Biochemist: The target is a VapC family toxin from a Euryarchaeota archaeon: MSEEEAIEGGRLERIYLDTCVWCRLFDELDHERIMEEFRAIVRILDKARMGRLVIVKSEVLFYEISRMTGDERDTVERLIDEISDEMIRTTVKTKEVMEDLVSECGLNPVDALHIALAIEHDVDLFLTTDSEILNKRDCIEHYGVDVKNPVEYGAGIDGC

The starting design is a 63-residue minibinder: QEEEEEEEEELQELLSMLMKKLMRMKEYLMERGGEDEEEAEEELELLIRFMKIIYKAAMKAFQ

The two are predicted to dock like this:
């Protein structure tokens, strides 16, 4: 098979799920917003299992999860590994992009680090339930990554 | 011995939590209205499949 045929083949959307999105799966379902986010995340992860999109994982994501004190920590780590085969790692440029996001978009450093990783590795979509990040999406998207709440990924489904 | 009993208890608590989430989501989907019965059933089947994956991941954490 020629390289040109491989390049012209379908390309799967690559999605980075913020820590809060993974953890939503273990939150109490006691509010309509939480329940809608929960089922949207489940649909996204099921599509990843079916090979319809790619979920990336990162060193920063695992570091944050390793700092959790809840009983779910090990289960979350195993779930991420079950769903994702693509690890993205920091590079020499990651700090520069992170600092630019902090100064230009007002992100806190940890959020900026997640997003800088996504930008540097050409991730298409960054999913988060954090309103502070979502409120800054217009700035972040100038860097080439879309920012959405999980419910926005499947928004057309609600229109039936 | 005692570790196996603690692991089994943690898995049973996880299963209970997952079943509670499934039942709560079923109630929610029925309360919303507007979805046909087939679509709601498909969503619940997806949730069950996904919860099995979570349970499997938890089992691997104990091995």
């Amino acid at each position: 098979m020629s390289e040109e045929e491989a390049i012209e083949g379908g390309r799967l959307e690559r999605i980075y799920l913020d820590t809060c999105v993974w953890c939503r799966l273990f939150d109490e379902l006691d509010h309509e917003r939480i329940m809608e986010e929960f089922r949207a995340i489940v649909r996204i992860l099921d599509k990843a299992r079916m090979g319809r999109l790619v979920i990336v994982k990162s060193e920063v994501l695992f570091y944050e999860i390793s700092r959790m004190t809840g009983d779910e920590r090990d289960t979350v780590e195993r779930l991420i590994d079950e769903i994702s085969d693509e690890m993205i790692r920091t590079t020499v440029k990651t700090k520069e992009v992170m600092e630019d996001l902090v100064s230009e978009c007002g992100l806190n450093p940890v959020d900026a680090l997640h997003i800088a990783l996504a930008i540097e590795h050409d991730v298409d979509l960054f999913l988060t339930t954090d309103s502070e990040i979502l409120n800054k999406r217009d700035c972040i998207e100038h860097y080439g990554v879309d920012v959405k709440n999980p419910v926005e990924y499947g928004a057309g489904i609600d229109g039936c | 011995q005692e570790e196996e009993e603690e692991e089994e208890e943690e898995l049973q608590e996880l299963l209970s939590m997952l079943m509670k989430k499934l039942m709560r989501m079923k109630e929610y989907l029925m309360e919303r209205g507007g979805e046909d019965e087939e679509e709601a059933e498909e969503e619940l089947e997806l949730l069950i499949r996904f919860m099995k994956i979570i349970y499997k991941a938890a089992m691997k954490a104990f091995q």

Where do they meet?

Structural biologist: Two binder helices cover a mostly helical site. The target's Leu25, Phe26, Phe38, Val42, Leu45 and Leu79 form a hydrophobic patch, bordered by charged residues such as Glu36, Arg39, Arg43, Asp46 and Glu82. All structures and outcomes here are predicted, not measured.

Biochemist: Is the binder variant with Leu47Lys and Ala58His worth synthesizing for tighter binding?

Structural biologist: No, it is predicted to bind far worse, with no reliable placement on the target. Leu47 rests against the target's Phe38, while Ala58 only grazes Thr75. Burying a lysine's charge is a plausible cause, though histidine may contribute.

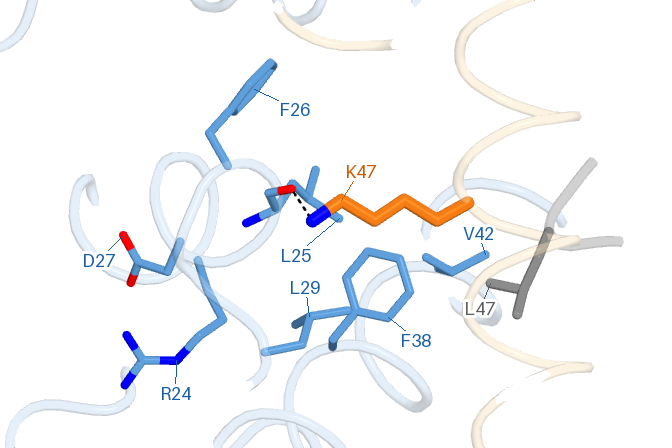
Leu47Lys near the target's Phe38 and Val42, with the old side chain gray, the new one orange and target residues blue. Throughout, dashed lines are the polar contacts of just the one model drawn; the discussion ignores those that don't recur across predictions.

Biochemist: Is binding lower or higher after Lys21Gln?

Structural biologist: Predicted to be higher, so this becomes the parent, the design we build on. Lysine hydrogen-bonds to the target's Asp27 backbone. Glutamine keeps that bond and adds one to the Leu25 backbone, still touching Leu29 and Phe38 but leaving Phe26. A neutral amide probably suits this partly hydrophobic spot better than a charge.

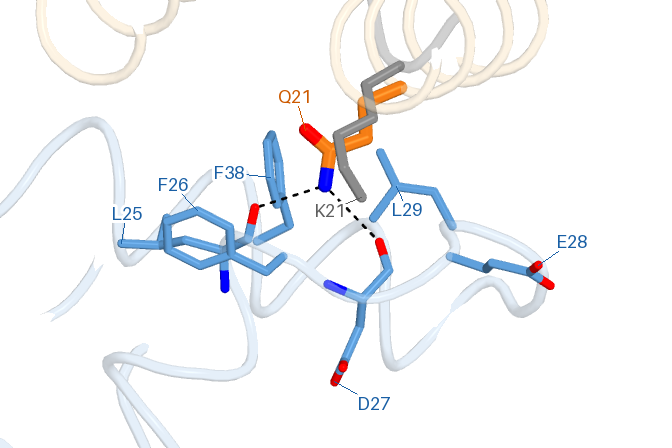
Lys21Gln beside the target's Leu25, Asp27, Leu29 and Phe38.

Biochemist: Compare the parent with Glu39Asp plus Arg49Pro: which binds more tightly?

Structural biologist: The parent, by a large predicted margin. The binder loses two salt bridges, Glu39 to the target's Arg43 and Arg49 to its Asp46. Aspartate may be too short to reach, and proline probably also disturbs the second helix.

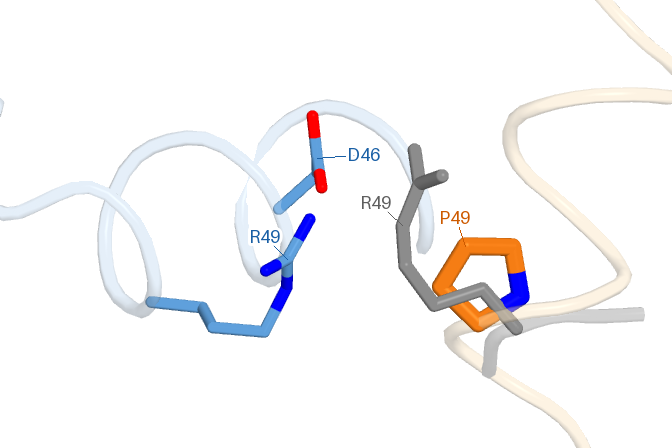
Arg49Pro opposite the target's Asp46 and Arg49.

Biochemist: If I drop Ala61Val from the panel, do I miss a better binder?

Structural biologist: No, expected binding is about the same. Alanine touches the target's Asp74 and Arg78, valine only Asp74. These polar neighbours seem to offer extra methyl groups little.

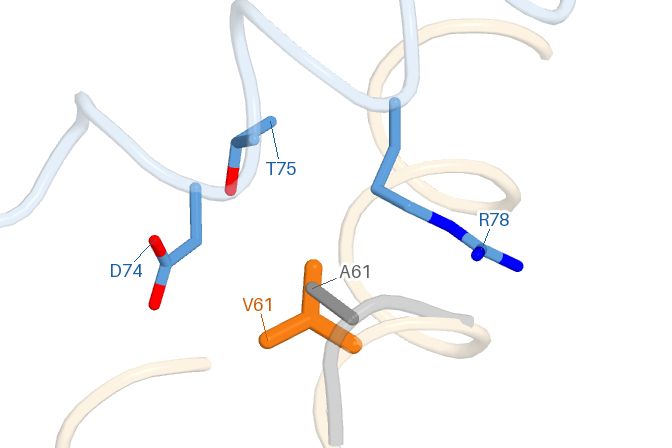
Ala61Val near the target's Asp74 and Arg78.

Biochemist: Gain, loss or no change from Leu29Arg with Glu43Lys?

Structural biologist: A large predicted loss, leaving no trustworthy complex. The binder's Glu43 pairs with the target's Arg39 and Arg43, and its Leu29 brushes Arg39. Both mutations put positive charge near arginine, so repulsion is likely.

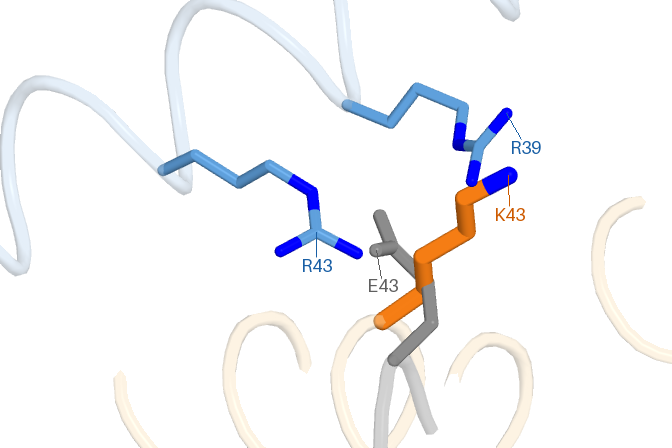
Glu43Lys laid onto the parent's pose, by the target's Arg39 and Arg43.

Biochemist: Tighter or looser with Leu46Phe and Ala57Lys?

Structural biologist: Much looser in the prediction, which finds no convincing arrangement. Leu46 lies against the target's Val42, Arg43 and Asp46, and Ala57 against Arg78. The ring may crowd the interface, the lysine may repel Arg78, or both.

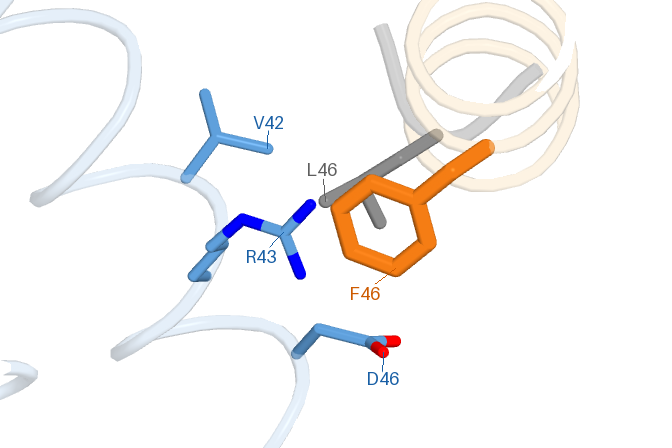
Leu46Phe facing the target's Val42, Arg43 and Asp46.

Biochemist: Would Glu10Tyr with Leu46Trp be worth making?

Structural biologist: No, predicted binding is worse. Tyrosine removes a like-charge pairing with the target's Asp71 and hydrogen-bonds to Thr75, which looks helpful. But tryptophan keeps only Arg43 of leucine's three partners, so I suspect bulk at 46.

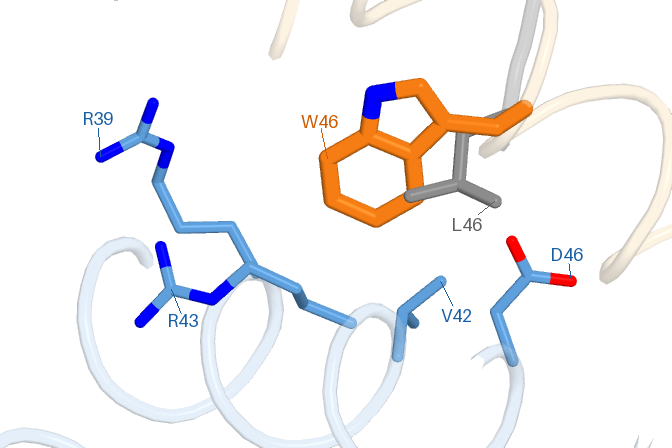
Leu46Trp near the target's Val42, Arg43 and Asp46.

Biochemist: Do Leu14Ala and Tyr28Phe raise or lower binding?

Structural biologist: They lower it sharply in the model, and the binder's placement becomes uncertain. Leu14 touches the target's Phe26. Tyr28 lies along Glu32, Met35 and Glu36, hydrogen-bonding to Glu36. Alanine gives up hydrophobic reach and phenylalanine lacks the hydroxyl; either could matter.

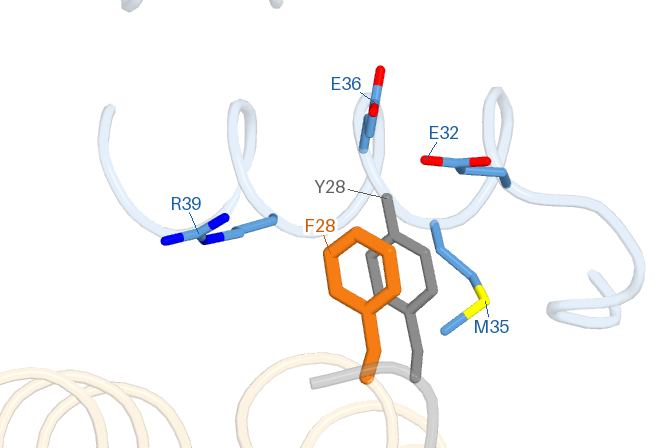
Tyr28Phe beside the target's Glu32, Met35 and Glu36.

Biochemist: Which binds more tightly, the parent or Phe50Leu with Lys60Glu?

Structural biologist: The variant is predicted to, and both mutations carry forward. Leucine keeps the target's Leu25, Val42 and Leu45 but gives up Leu79, perhaps fitting the patch more easily. Position 60 trades contact with Arg78 for a like charge near Glu82, which hardly explains a gain. Elsewhere, the binder's Tyr28 and Glu35 engage Arg39, while Leu14 leaves Phe26.

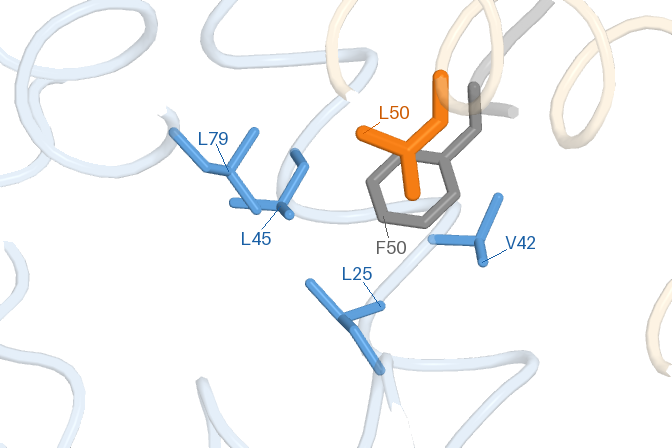
Phe50Leu among the target's Leu25, Val42, Leu45 and Leu79.

Biochemist: Would skipping Arg24Ala with Leu46Ala mean missing a better binder?

Structural biologist: Yes, predicted binding improves, making this the parent. Position 24 loses its hydrogen bond to the target's Leu29 backbone, and position 46 keeps Asp46 but loses Arg43. However, the binder's Leu14 regains Phe26 and Ala57 reaches Leu79. Smaller side chains may let the helices settle better, though neither mutation can take sole credit.

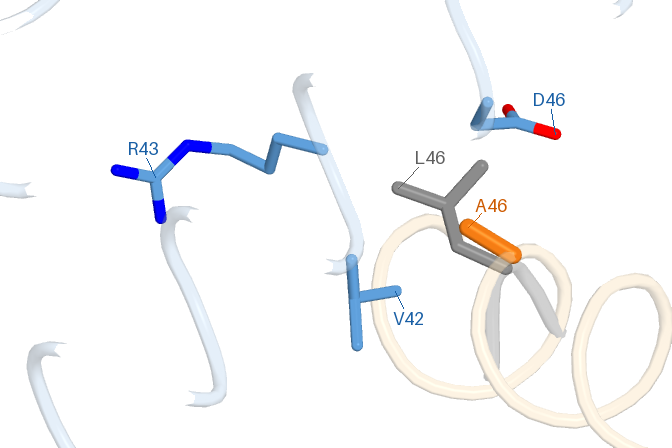
Leu46Ala opposite the target's Arg43 and Asp46.

Biochemist: Gain, loss or no change from Ala61Val on this parent?

Structural biologist: No predicted change. Alanine now touches only the target's Asp74, and valine adds Arg78 without evident benefit.

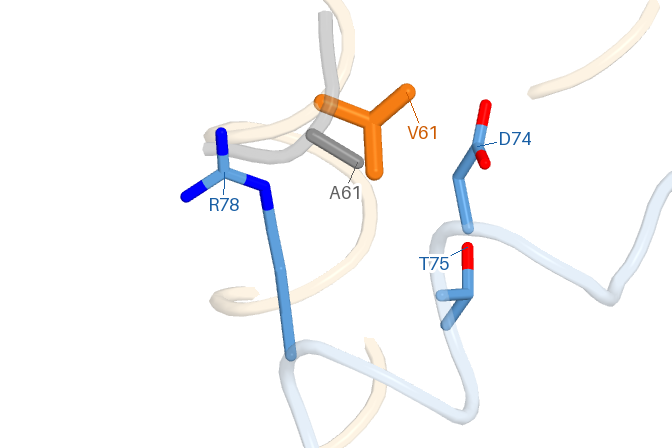
Ala61Val by the target's Asp74, Thr75 and Arg78.

Biochemist: Tighter or looser after Met17Phe and Leu47Ala?

Structural biologist: Neither, by prediction. Phenylalanine meets the target's Phe26 as methionine does. Alanine gives up Phe38 and only skims Val42, so leucine's contacts seem dispensable, unless the new ring compensates.

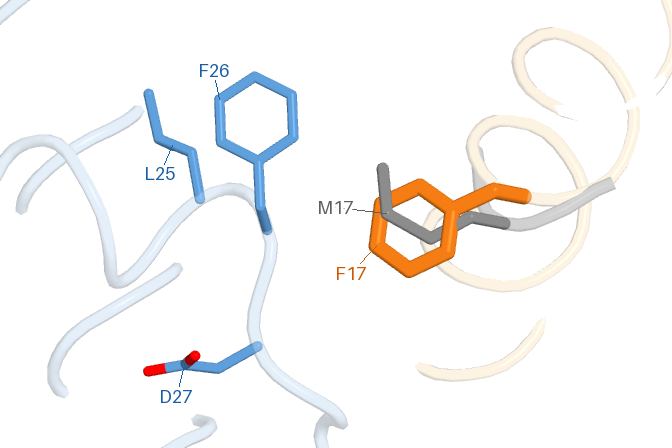
Met17Phe next to the target's Phe26.

Biochemist: Is Leu47Ala with Ala61Val worth synthesizing?

Structural biologist: Probably not; computed binding looks unchanged. Position 47 again withdraws from the target's Phe38, and position 61 stays on Asp74. Since Ala61Val alone is neutral, alanine appears tolerated at 47. Any trouble with lysine there would then come from its charge or length.

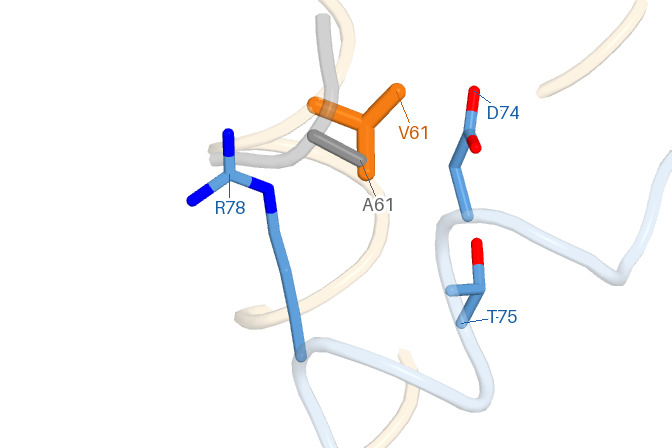
Ala61Val alongside the target's Asp74 and Arg78.

Biochemist: Is binding lower or higher with Tyr28Asp and Ala58Val?

Structural biologist: Far lower, as modelled. Aspartate keeps the target's Met35 and gains a salt bridge to Arg39, but loses Glu32 and Glu36, including the hydrogen bond. Position 58 touches Thr75 either way. That points toward losing tyrosine, though valine isn't cleared.

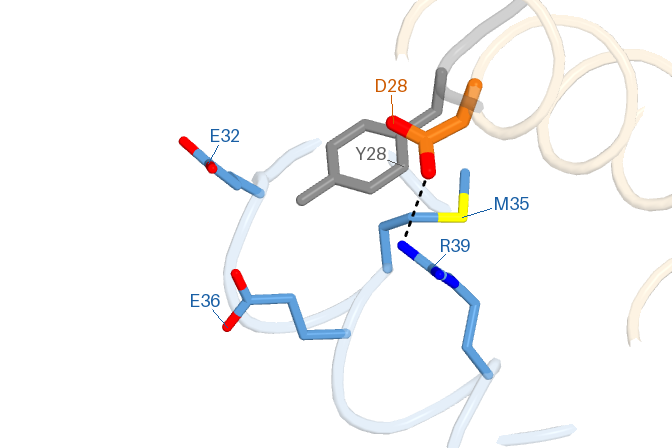
Tyr28Asp near the target's Met35, Glu36 and Arg39.

Biochemist: How does Lys20His with Leu50Phe compare with the parent?

Structural biologist: The parent is predicted to bind more tightly. Neither residue at 20 makes lasting target contact. Phenylalanine reaches the target's Leu79 and Ile83 but leaves Leu25, while the binder's Gln21 and Leu47 lose Phe38. The ring may shift the binder, consistent with the earlier gain when leucine replaces it.

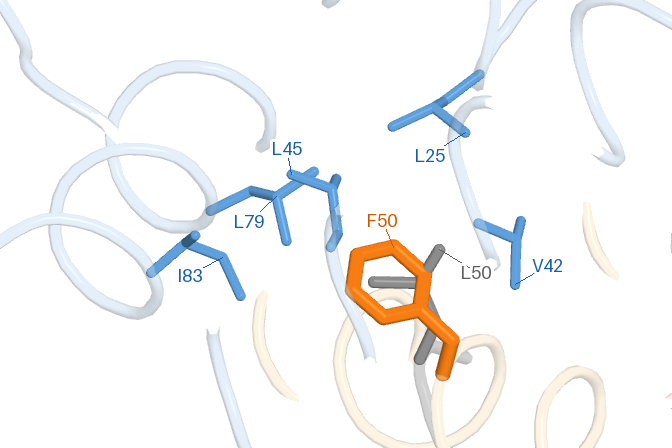
Leu50Phe among the target's Leu25, Val42, Leu79 and Ile83.

Biochemist: I'm tempted to drop Glu13Asp with Ala46Ser. Would I miss anything?

Structural biologist: No, it is expected to bind about the same. Aspartate retreats from the like charge of the target's Asp71, and serine adds a hydrogen bond to Asp46. That bond may merely replace one to water.

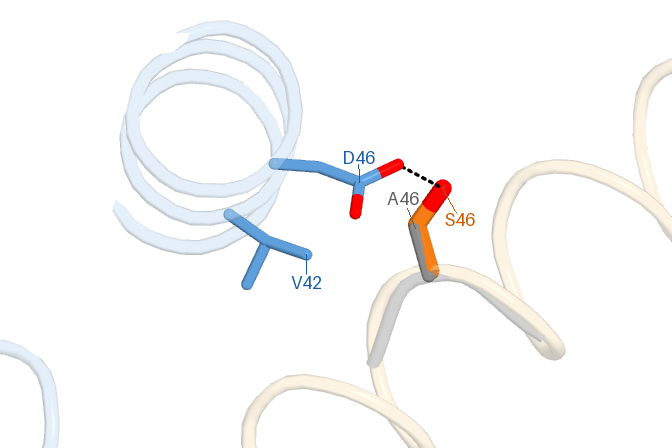
Ala46Ser beside the target's Val42 and Asp46.

Biochemist: Gain, loss or no change from Glu10Val and Ile53Val?

Structural biologist: No change is predicted. Val10 touches the target's Asp71 without glutamate's repulsion, and Val53 keeps Glu82 while adding Arg49. Both spots seem forgiving.

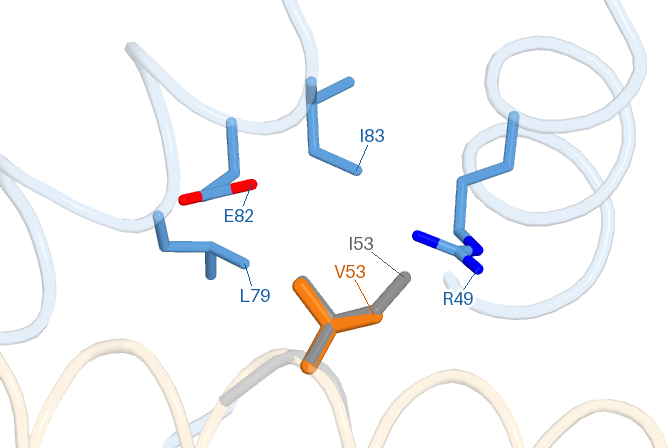
Ile53Val near the target's Arg49 and Glu82.

Biochemist: Which design is best overall?

Structural biologist: The one carrying Lys21Gln, Arg24Ala, Leu46Ala, Phe50Leu and Lys60Glu, predicted to bind far better than the start, with a confidently modelled interface: QEEEEEEEEELQELLSMLMKQLMAMKEYLMERGGEDEEEAEEELEALIRLMKIIYKAAMEAFQ

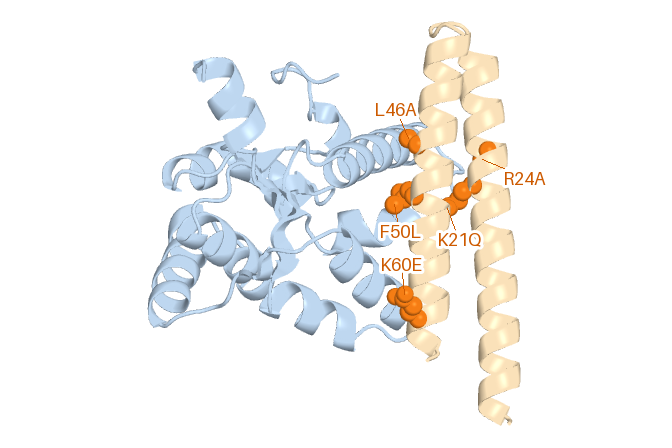
The final complex, with the target pale blue, the binder pale orange and side chains that differ from the start as orange spheres.

Biochemist: So what does this target want from a binder?

Structural biologist: The predictions favor a hydrophobic centre of moderate bulk: the binder's Leu50 against the target's Leu25, Val42 and Leu45, with Leu14, Met17 and Ile54 around Phe26, and Met25 on Phe38. They favor glutamine at 21 to bond with the target's backbone, tyrosine at 28 to reach Glu36, and small residues at 46 and perhaps 24. At the rim, the binder's Glu43 complements Arg39, its Arg49 pairs with Asp46, and Arg32 and Lys56 meet Glu36 and Glu82.

They disfavor aromatics at 46 and 50, proline at 49, lysine at 47 and positive charge facing the target's arginines. Those warnings are inferences from paired mutations. Only Lys21Gln shows a predicted gain on its own.